Fitting an antibody to a UPF0033 domain

The chemical problem here is a mixed surface. The target, a UPF0033 domain-containing protein from Euryarchaeota, sets aromatic and aliphatic side chains among charged groups and loop backbone. A binder has to cover the greasy parts without stranding polar groups that give up their water. Every structure and effect on binding that we discuss is a model's informed guess, and none has been measured.

Our target is: MELKLKQIEDGVFELDVRGNACPFPQIYTELALKKIGDARLEIITDNPPSARDLPIVLKKRGYQVESEKEGDHWRIKIWK

We start from this antibody Fv: VH: QVQLQQSGPGLVKPSGTLSLTCAVSGAGSLLDALLSWVRQSPGRGLEWIGGIFDDVLTYYSPSLKSRVTMSVDQPKNQFSLHLTSVTAADTAVYYCARLKNYDQYWGQGTLVTVSS VL: DIQLTQSPSSLSVSVGDRVTITCRASQAISNSIAWYQQKPGKAPKLLLYADNSLQSGVPSRFSGSGSGTDFTLTISSLQPEDFATYYCQHVGPLSFFGGGTKVEIK

Numbering runs sequentially along each chain. Binder residues carry the label VH or VL, and unlabelled residues belong to the target. At the outset, VH Phe53, Val56, Leu57 and Tyr59 lie along the helical stretch from Phe24 to Lys34, while VL reaches Cys22, Pro23, Gln26, Pro49 and Asp53. Each trial is compared with the reference, the best design up to that point.

Trial 1. VH Asp54Val with VH Leu99Val makes the antibody bind far worse in the prediction. In the reference, VH Asp54 in CDR-H2 grazes Met1, and VH Leu99 in CDR-H3 rests against Phe24. The variant has no reliable placement on the target, so we cannot read new contacts. Losing a carboxylate or shortening the reach toward Phe24 could each matter, and the pair does not separate them. Neither is kept.

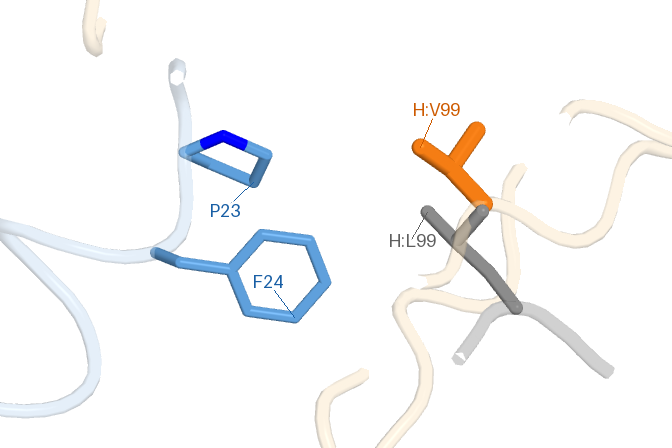
VH Leu99Val beside Pro23 and Phe24, with the old side chain gray, the new one orange and target residues blue. Each close-up shows one of several predicted models, with close polar atoms joined by dashes; some don't hold up in repeat predictions, and the text doesn't count them.

Trial 2. VL Ser32Arg with VL Pro93Ser probably gives a far worse binder, as modelled. VL Ser32 in CDR-L1 sits against Cys22, and VL Pro93 in CDR-L3 against Gln26. After mutation, the model cannot settle on a complex. Arginine may be too large for the serine's place, or CDR-L3 may need the rigidity of proline. We keep the starting design.

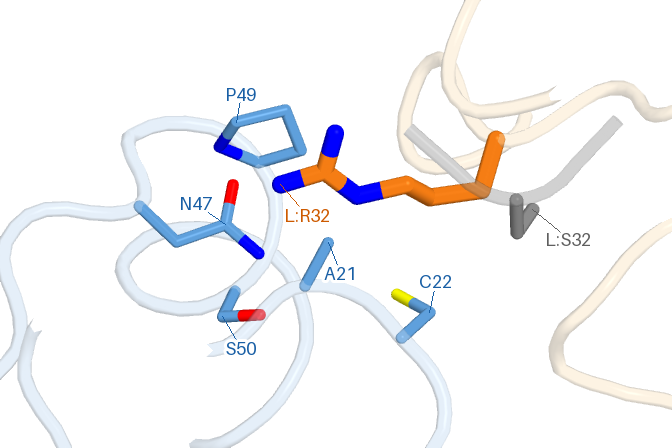
VL Ser32Arg, overlaid on the earlier pose, with Ala21, Cys22, Asn47, Pro49 and Ser50.

Trial 3. Within the binder, VH Leu34Ile decreases the predicted affinity. This CDR-H1 leucine packs against Ile27, and with isoleucine the binding geometry becomes uncertain. Notice that the two side chains are isomers, similarly greasy but branched at different carbons. I infer that shape matters here, and the leucine stays.

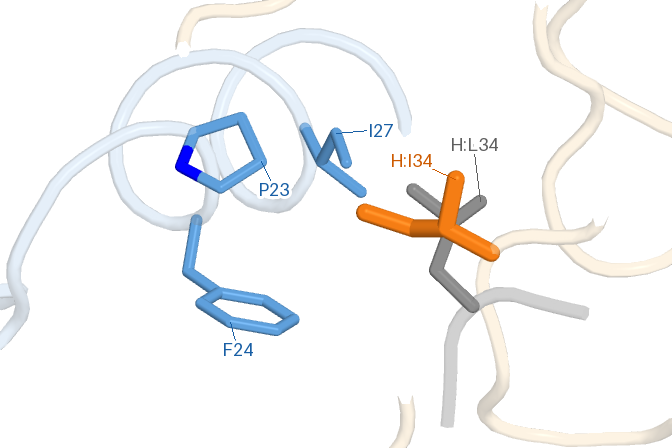
VH Leu34Ile with Pro23, Phe24 and Ile27.

Trial 4. VH Leu57Pro with VL Val91Tyr is expected to make the antibody bind far worse. VH Leu57 in CDR-H2 spans Ile27, Glu30 and Leu31, while VL Val91 in CDR-L3 meets Pro23. No dependable pose emerges for the variant. Proline shortens a well-used side chain and constrains the backbone, and tyrosine asks for much more room than valine. Either could be responsible, and both are dropped.

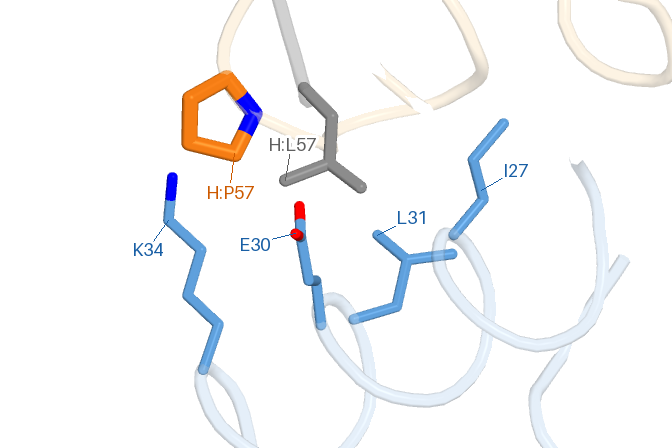
VH Leu57Pro, overlaid on the earlier pose, with Ile27, Glu30, Leu31 and Lys34.

Trial 5. VH Leu34Thr with VH Leu57Pro is probably a far worse binder, according to the model. Both original leucines touch Ile27, and without them the complex is again unresolved. Stripping hydrophobic cover from that residue is a plausible cause. The proline has now appeared in two large setbacks, though never alone. The reference is unchanged.

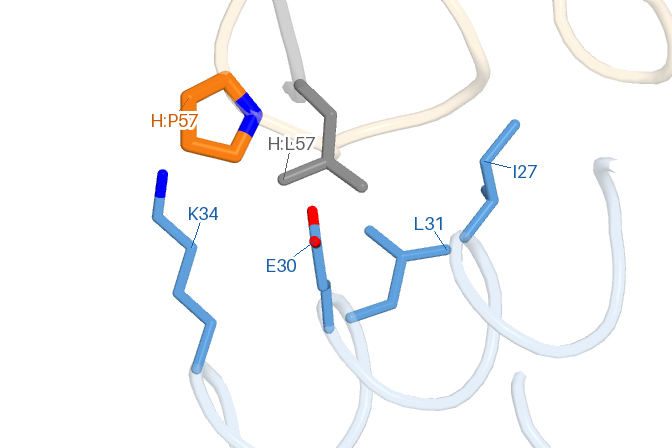
VH Leu57Pro from this pair, set on the earlier pose near Ile27, Glu30, Leu31 and Lys34.

Trial 6. The VH Ala33Val mutation increases the computed affinity. This CDR-H1 alanine has no stable contact with the target, and the valine only brushes Phe24, so look at the neighbours. VH Asp32 gains a hydrogen bond to Tyr28, and VH Leu34 gains packing on Pro23 and Phe24. Meanwhile VH Leu99 and VH Tyr102 lose their packing on Phe24, and the tyrosine also loses its bond to the Ala21 backbone. The extra bulk may help by reseating CDR-H1. This variant becomes the reference.

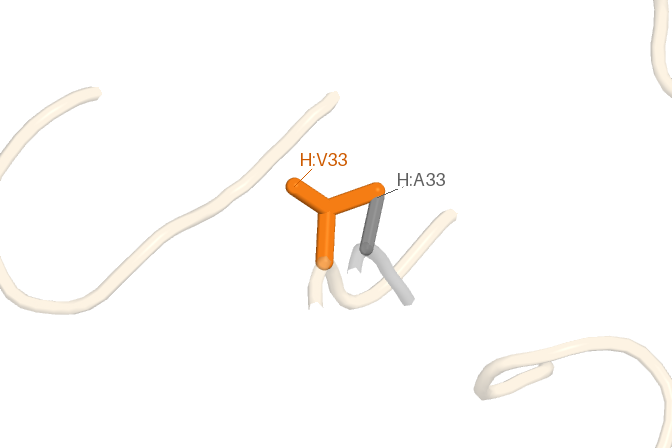
VH Ala33Val, with no target residue near enough to be drawn.

Trial 7. VH Tyr102Arg with VL Val91Leu makes the antibody bind far better, by prediction. VH Tyr102 in CDR-H3 packs on Ala21, whereas the arginine holds no lasting contact. VL Val91 by now lies against Cys22, as does the leucine replacing it. Elsewhere, VH Asp54 gains a hydrogen bond to the Met1 backbone, VL Ser32 packs on Cys22, and framework residue VL Tyr49 reaches Ala21. VH Leu34 gives up Pro23, and VH Asn101 its packing on Ala21. Perhaps VL settles better against this target loop, but we cannot credit either mutation alone. Both go forward.

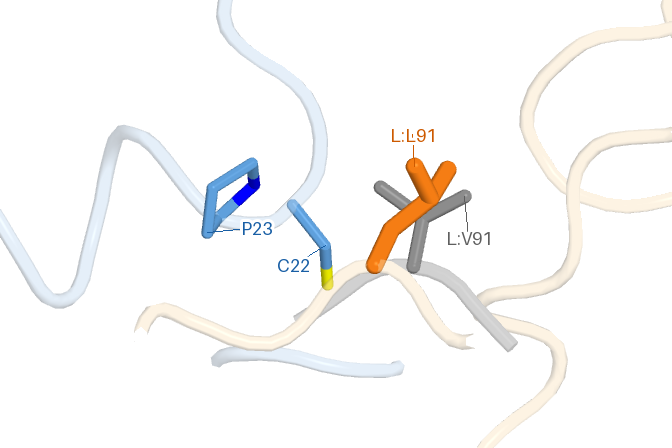
VL Val91Leu with Cys22 and Pro23.

Trial 8. VL Ser53Thr is probably a worse binder in the model. Neither side chain at this CDR-L2 position keeps in touch with the target. The variant even adds packing of VH Tyr59 on Glu30 and a hydrogen bond from the VL Ala28 backbone to Arg52. The contacts do not explain the decline, and we retain serine.

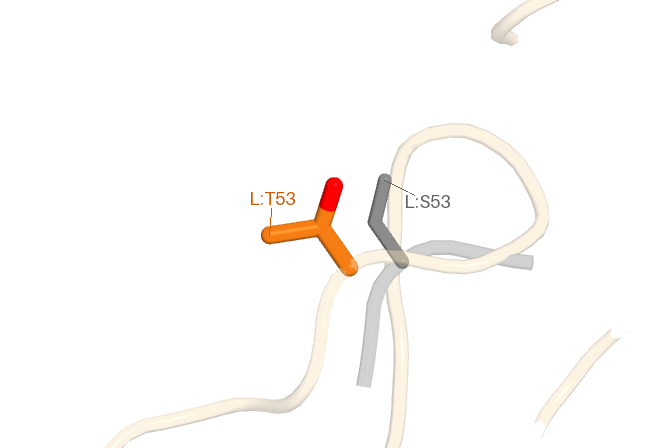
VL Ser53Thr, with no target residue close enough to appear.

Trial 9. In CDR-H3, VH Asn101Ser lowers the expected affinity. The asparagine packs on Asn20 and hydrogen bonds both to it and to the Ala21 backbone. Serine does none of this and merely skims Phe24. VH Lys100 also loses its packing on Phe24, and VL Tyr49 on Ala21. A short hydroxyl apparently cannot replace an amide that both donates and accepts hydrogen bonds at this distance. Asparagine stays.

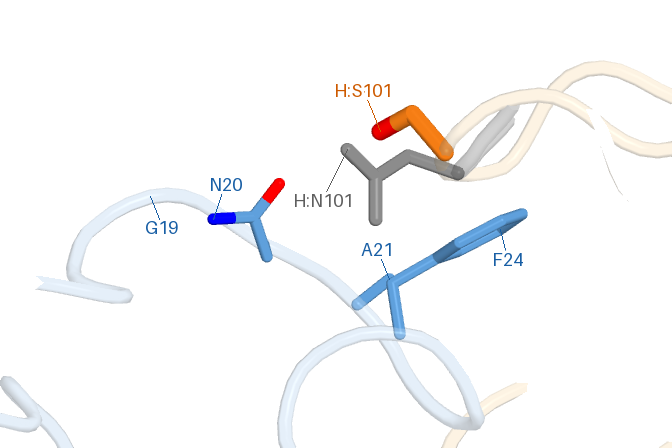
VH Asn101Ser with Gly19, Asn20, Ala21 and Phe24.

Trial 10. VH Leu31Phe with VH Leu34Lys is predicted to make the antibody bind far worse. At VH position 31, either residue just grazes Met1. VH Leu34 covers Phe24 and Ile27, but lysine keeps only Phe24. VH Leu99 regains Phe24, while VH Lys100 loses it, VH Asn101 loses its bond to Asn20, and VL Ser32 leaves Cys22. A charge on this hydrophobic patch is my suspect, although the phenylalanine may contribute. We discard both.

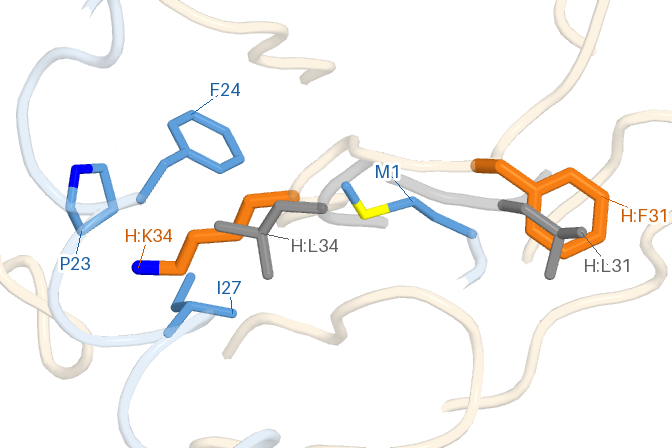
VH Leu34Lys and VH Leu31Phe with Met1, Pro23, Phe24 and Ile27.

Trial 11. VH Asp32Gly with VH Leu34Ile probably yields a far worse binder, as computed. VH Asp32 packs on Met1 and Tyr28 and hydrogen bonds to the latter. Glycine leaves only glancing contact with these two and Phe24. The isoleucine keeps Phe24 and Ile27 and adds Pro23, yet recall that it was unfavorable alone in trial 3. Losing the aspartate's bond and loosening the loop may compound that cost. Neither mutation is kept.

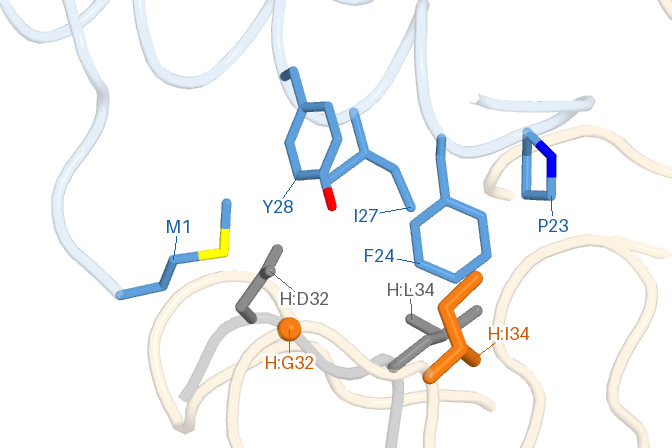
VH Leu34Ile and VH Asp32Gly with Met1, Pro23, Phe24, Ile27 and Tyr28.

Trial 12. Together, VH Asp54Thr and VH Tyr59Thr sharply decrease the modelled affinity. VH Asp54 packs on Met1 and bonds to its backbone, while VH Tyr59 lays its ring on Ile27 and bonds to Glu30. The variant finds no convincing pose. Threonine offers a hydroxyl, but lacks the aspartate's charge and the tyrosine's reach, so two polar anchors may be lost at once. The reference holds.

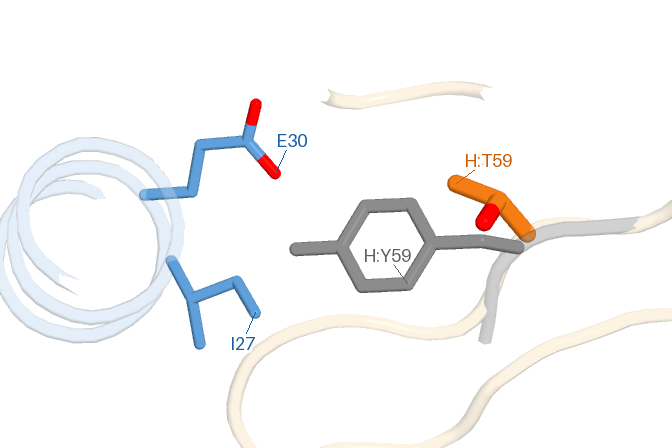
VH Tyr59Thr, overlaid on the earlier pose, with Ile27 and Glu30.

Trial 13. VH Leu99Asn with VL Asn31Tyr makes the antibody bind better in the prediction. VH Leu99 by now hardly reaches Phe24, whereas asparagine packs against it, perhaps because a flat amide fits well beside a ring. In CDR-L1, VL Asn31 has no steady partner, and tyrosine makes light contact with Asp53. Either may supply the gain, and the pair enters the reference.

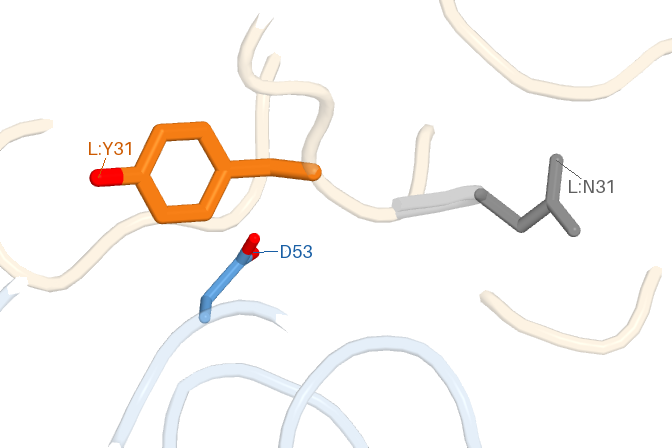
VL Asn31Tyr near Asp53, with the earlier binder laid onto the new pose.

Trial 14. VH Asn101Gln is probably a worse binder, the model suggests. Glutamine preserves the asparagine's contacts with Asn20 and Ala21, and adds packing on Phe24 and a bond to Tyr28. VH Leu57 also picks up Glu30. But VH Lys100 loses exactly those contacts with Phe24 and Tyr28, so the longer amide seems to displace its neighbour. Taken with the serine result, this suggests that asparagine has the length that fits, and we keep it.

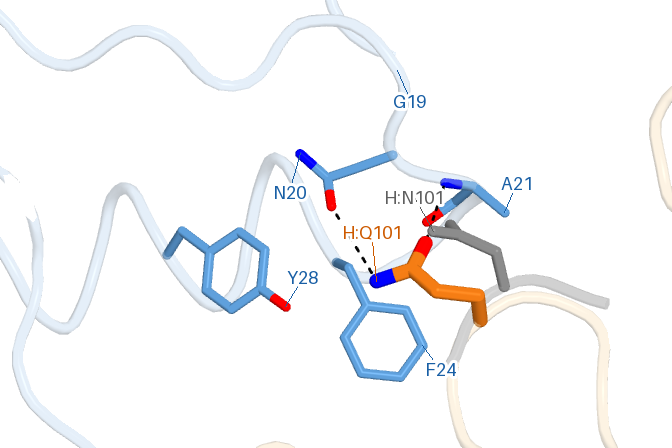
VH Asn101Gln with Gly19, Asn20, Ala21, Phe24 and Tyr28.

Trial 15. Within the binder, VH Phe53Tyr with VH Lys100Ile reduces the predicted affinity. VH Phe53 touches Met1, Phe24, Ile27, Tyr28 and Leu31, and tyrosine retains all but Met1. Isoleucine still packs on Phe24 but cannot make the lysine's hydrogen bond to Tyr28, and VH Asp32 loses its bond to Tyr28 too. The cost may lie in leaving that hydroxyl without these partners, or in adding a new one to a greasy patch. Both mutations are set aside.

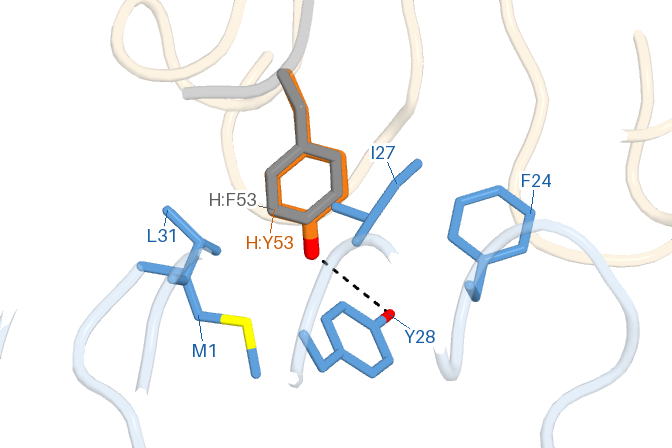
VH Phe53Tyr with Met1, Phe24, Ile27, Tyr28 and Leu31.

The best design overall is the one from trial 13, carrying VH Ala33Val, Leu99Asn and Tyr102Arg, and VL Asn31Tyr and Val91Leu. It is predicted to bind far better than the start, with a confidently modelled interface.

Its sequence is: VH: QVQLQQSGPGLVKPSGTLSLTCAVSGAGSLLDVLLSWVRQSPGRGLEWIGGIFDDVLTYYSPSLKSRVTMSVDQPKNQFSLHLTSVTAADTAVYYCARNKNRDQYWGQGTLVTVSS VL: DIQLTQSPSSLSVSVGDRVTITCRASQAISYSIAWYQQKPGKAPKLLLYADNSLQSGVPSRFSGSGSGTDFTLTISSLQPEDFATYYCQHLGPLSFFGGGTKVEIK

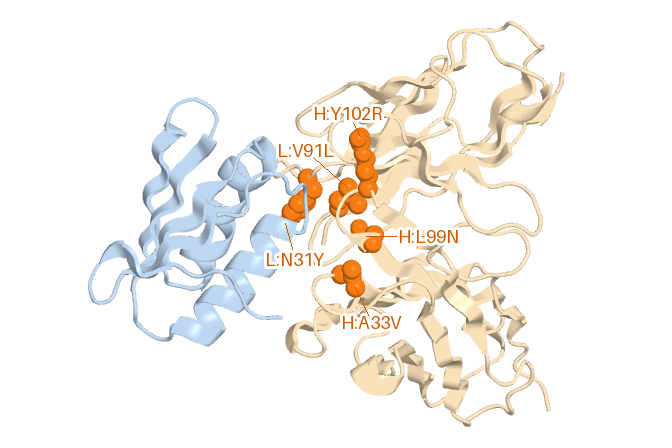
The whole final complex, with the target pale blue, the binder pale orange and side chains that differ from the start as orange spheres.

So what does this target want? The predictions favor hydrophobic cover for Phe24, Ile27 and Leu31, supplied by phenylalanine at VH 53, leucines at VH 34 and 57, and valine at VH 56, with valine at VH 33 apparently helping indirectly. Around that patch they favor polar partners with suitable reach: VH Asp32 and VH Lys100 for Tyr28, VH Asp54 for the Met1 backbone, VH Tyr59 for Glu30, and VH Asn101 for Asn20 and Ala21. VH Asn99 adds packing on Phe24. On the other chain, small VL Ser32 and aliphatic VL Leu91 meet Cys22, VL Tyr49 bonds to its backbone, and VL Pro93 covers Pro23 and Gln26.

The clearest things to avoid, from single mutations, are isoleucine at VH 34, a shorter or longer side chain at VH 101 and, for reasons unknown, threonine at VL 53. Paired mutations argue more tentatively against charge at VH 34, proline at VH 57, arginine at VL 32 and removing the polar anchors. Above all, the predictions favor side chains that fit alongside their neighbours, since added contacts alone do not reliably improve a design.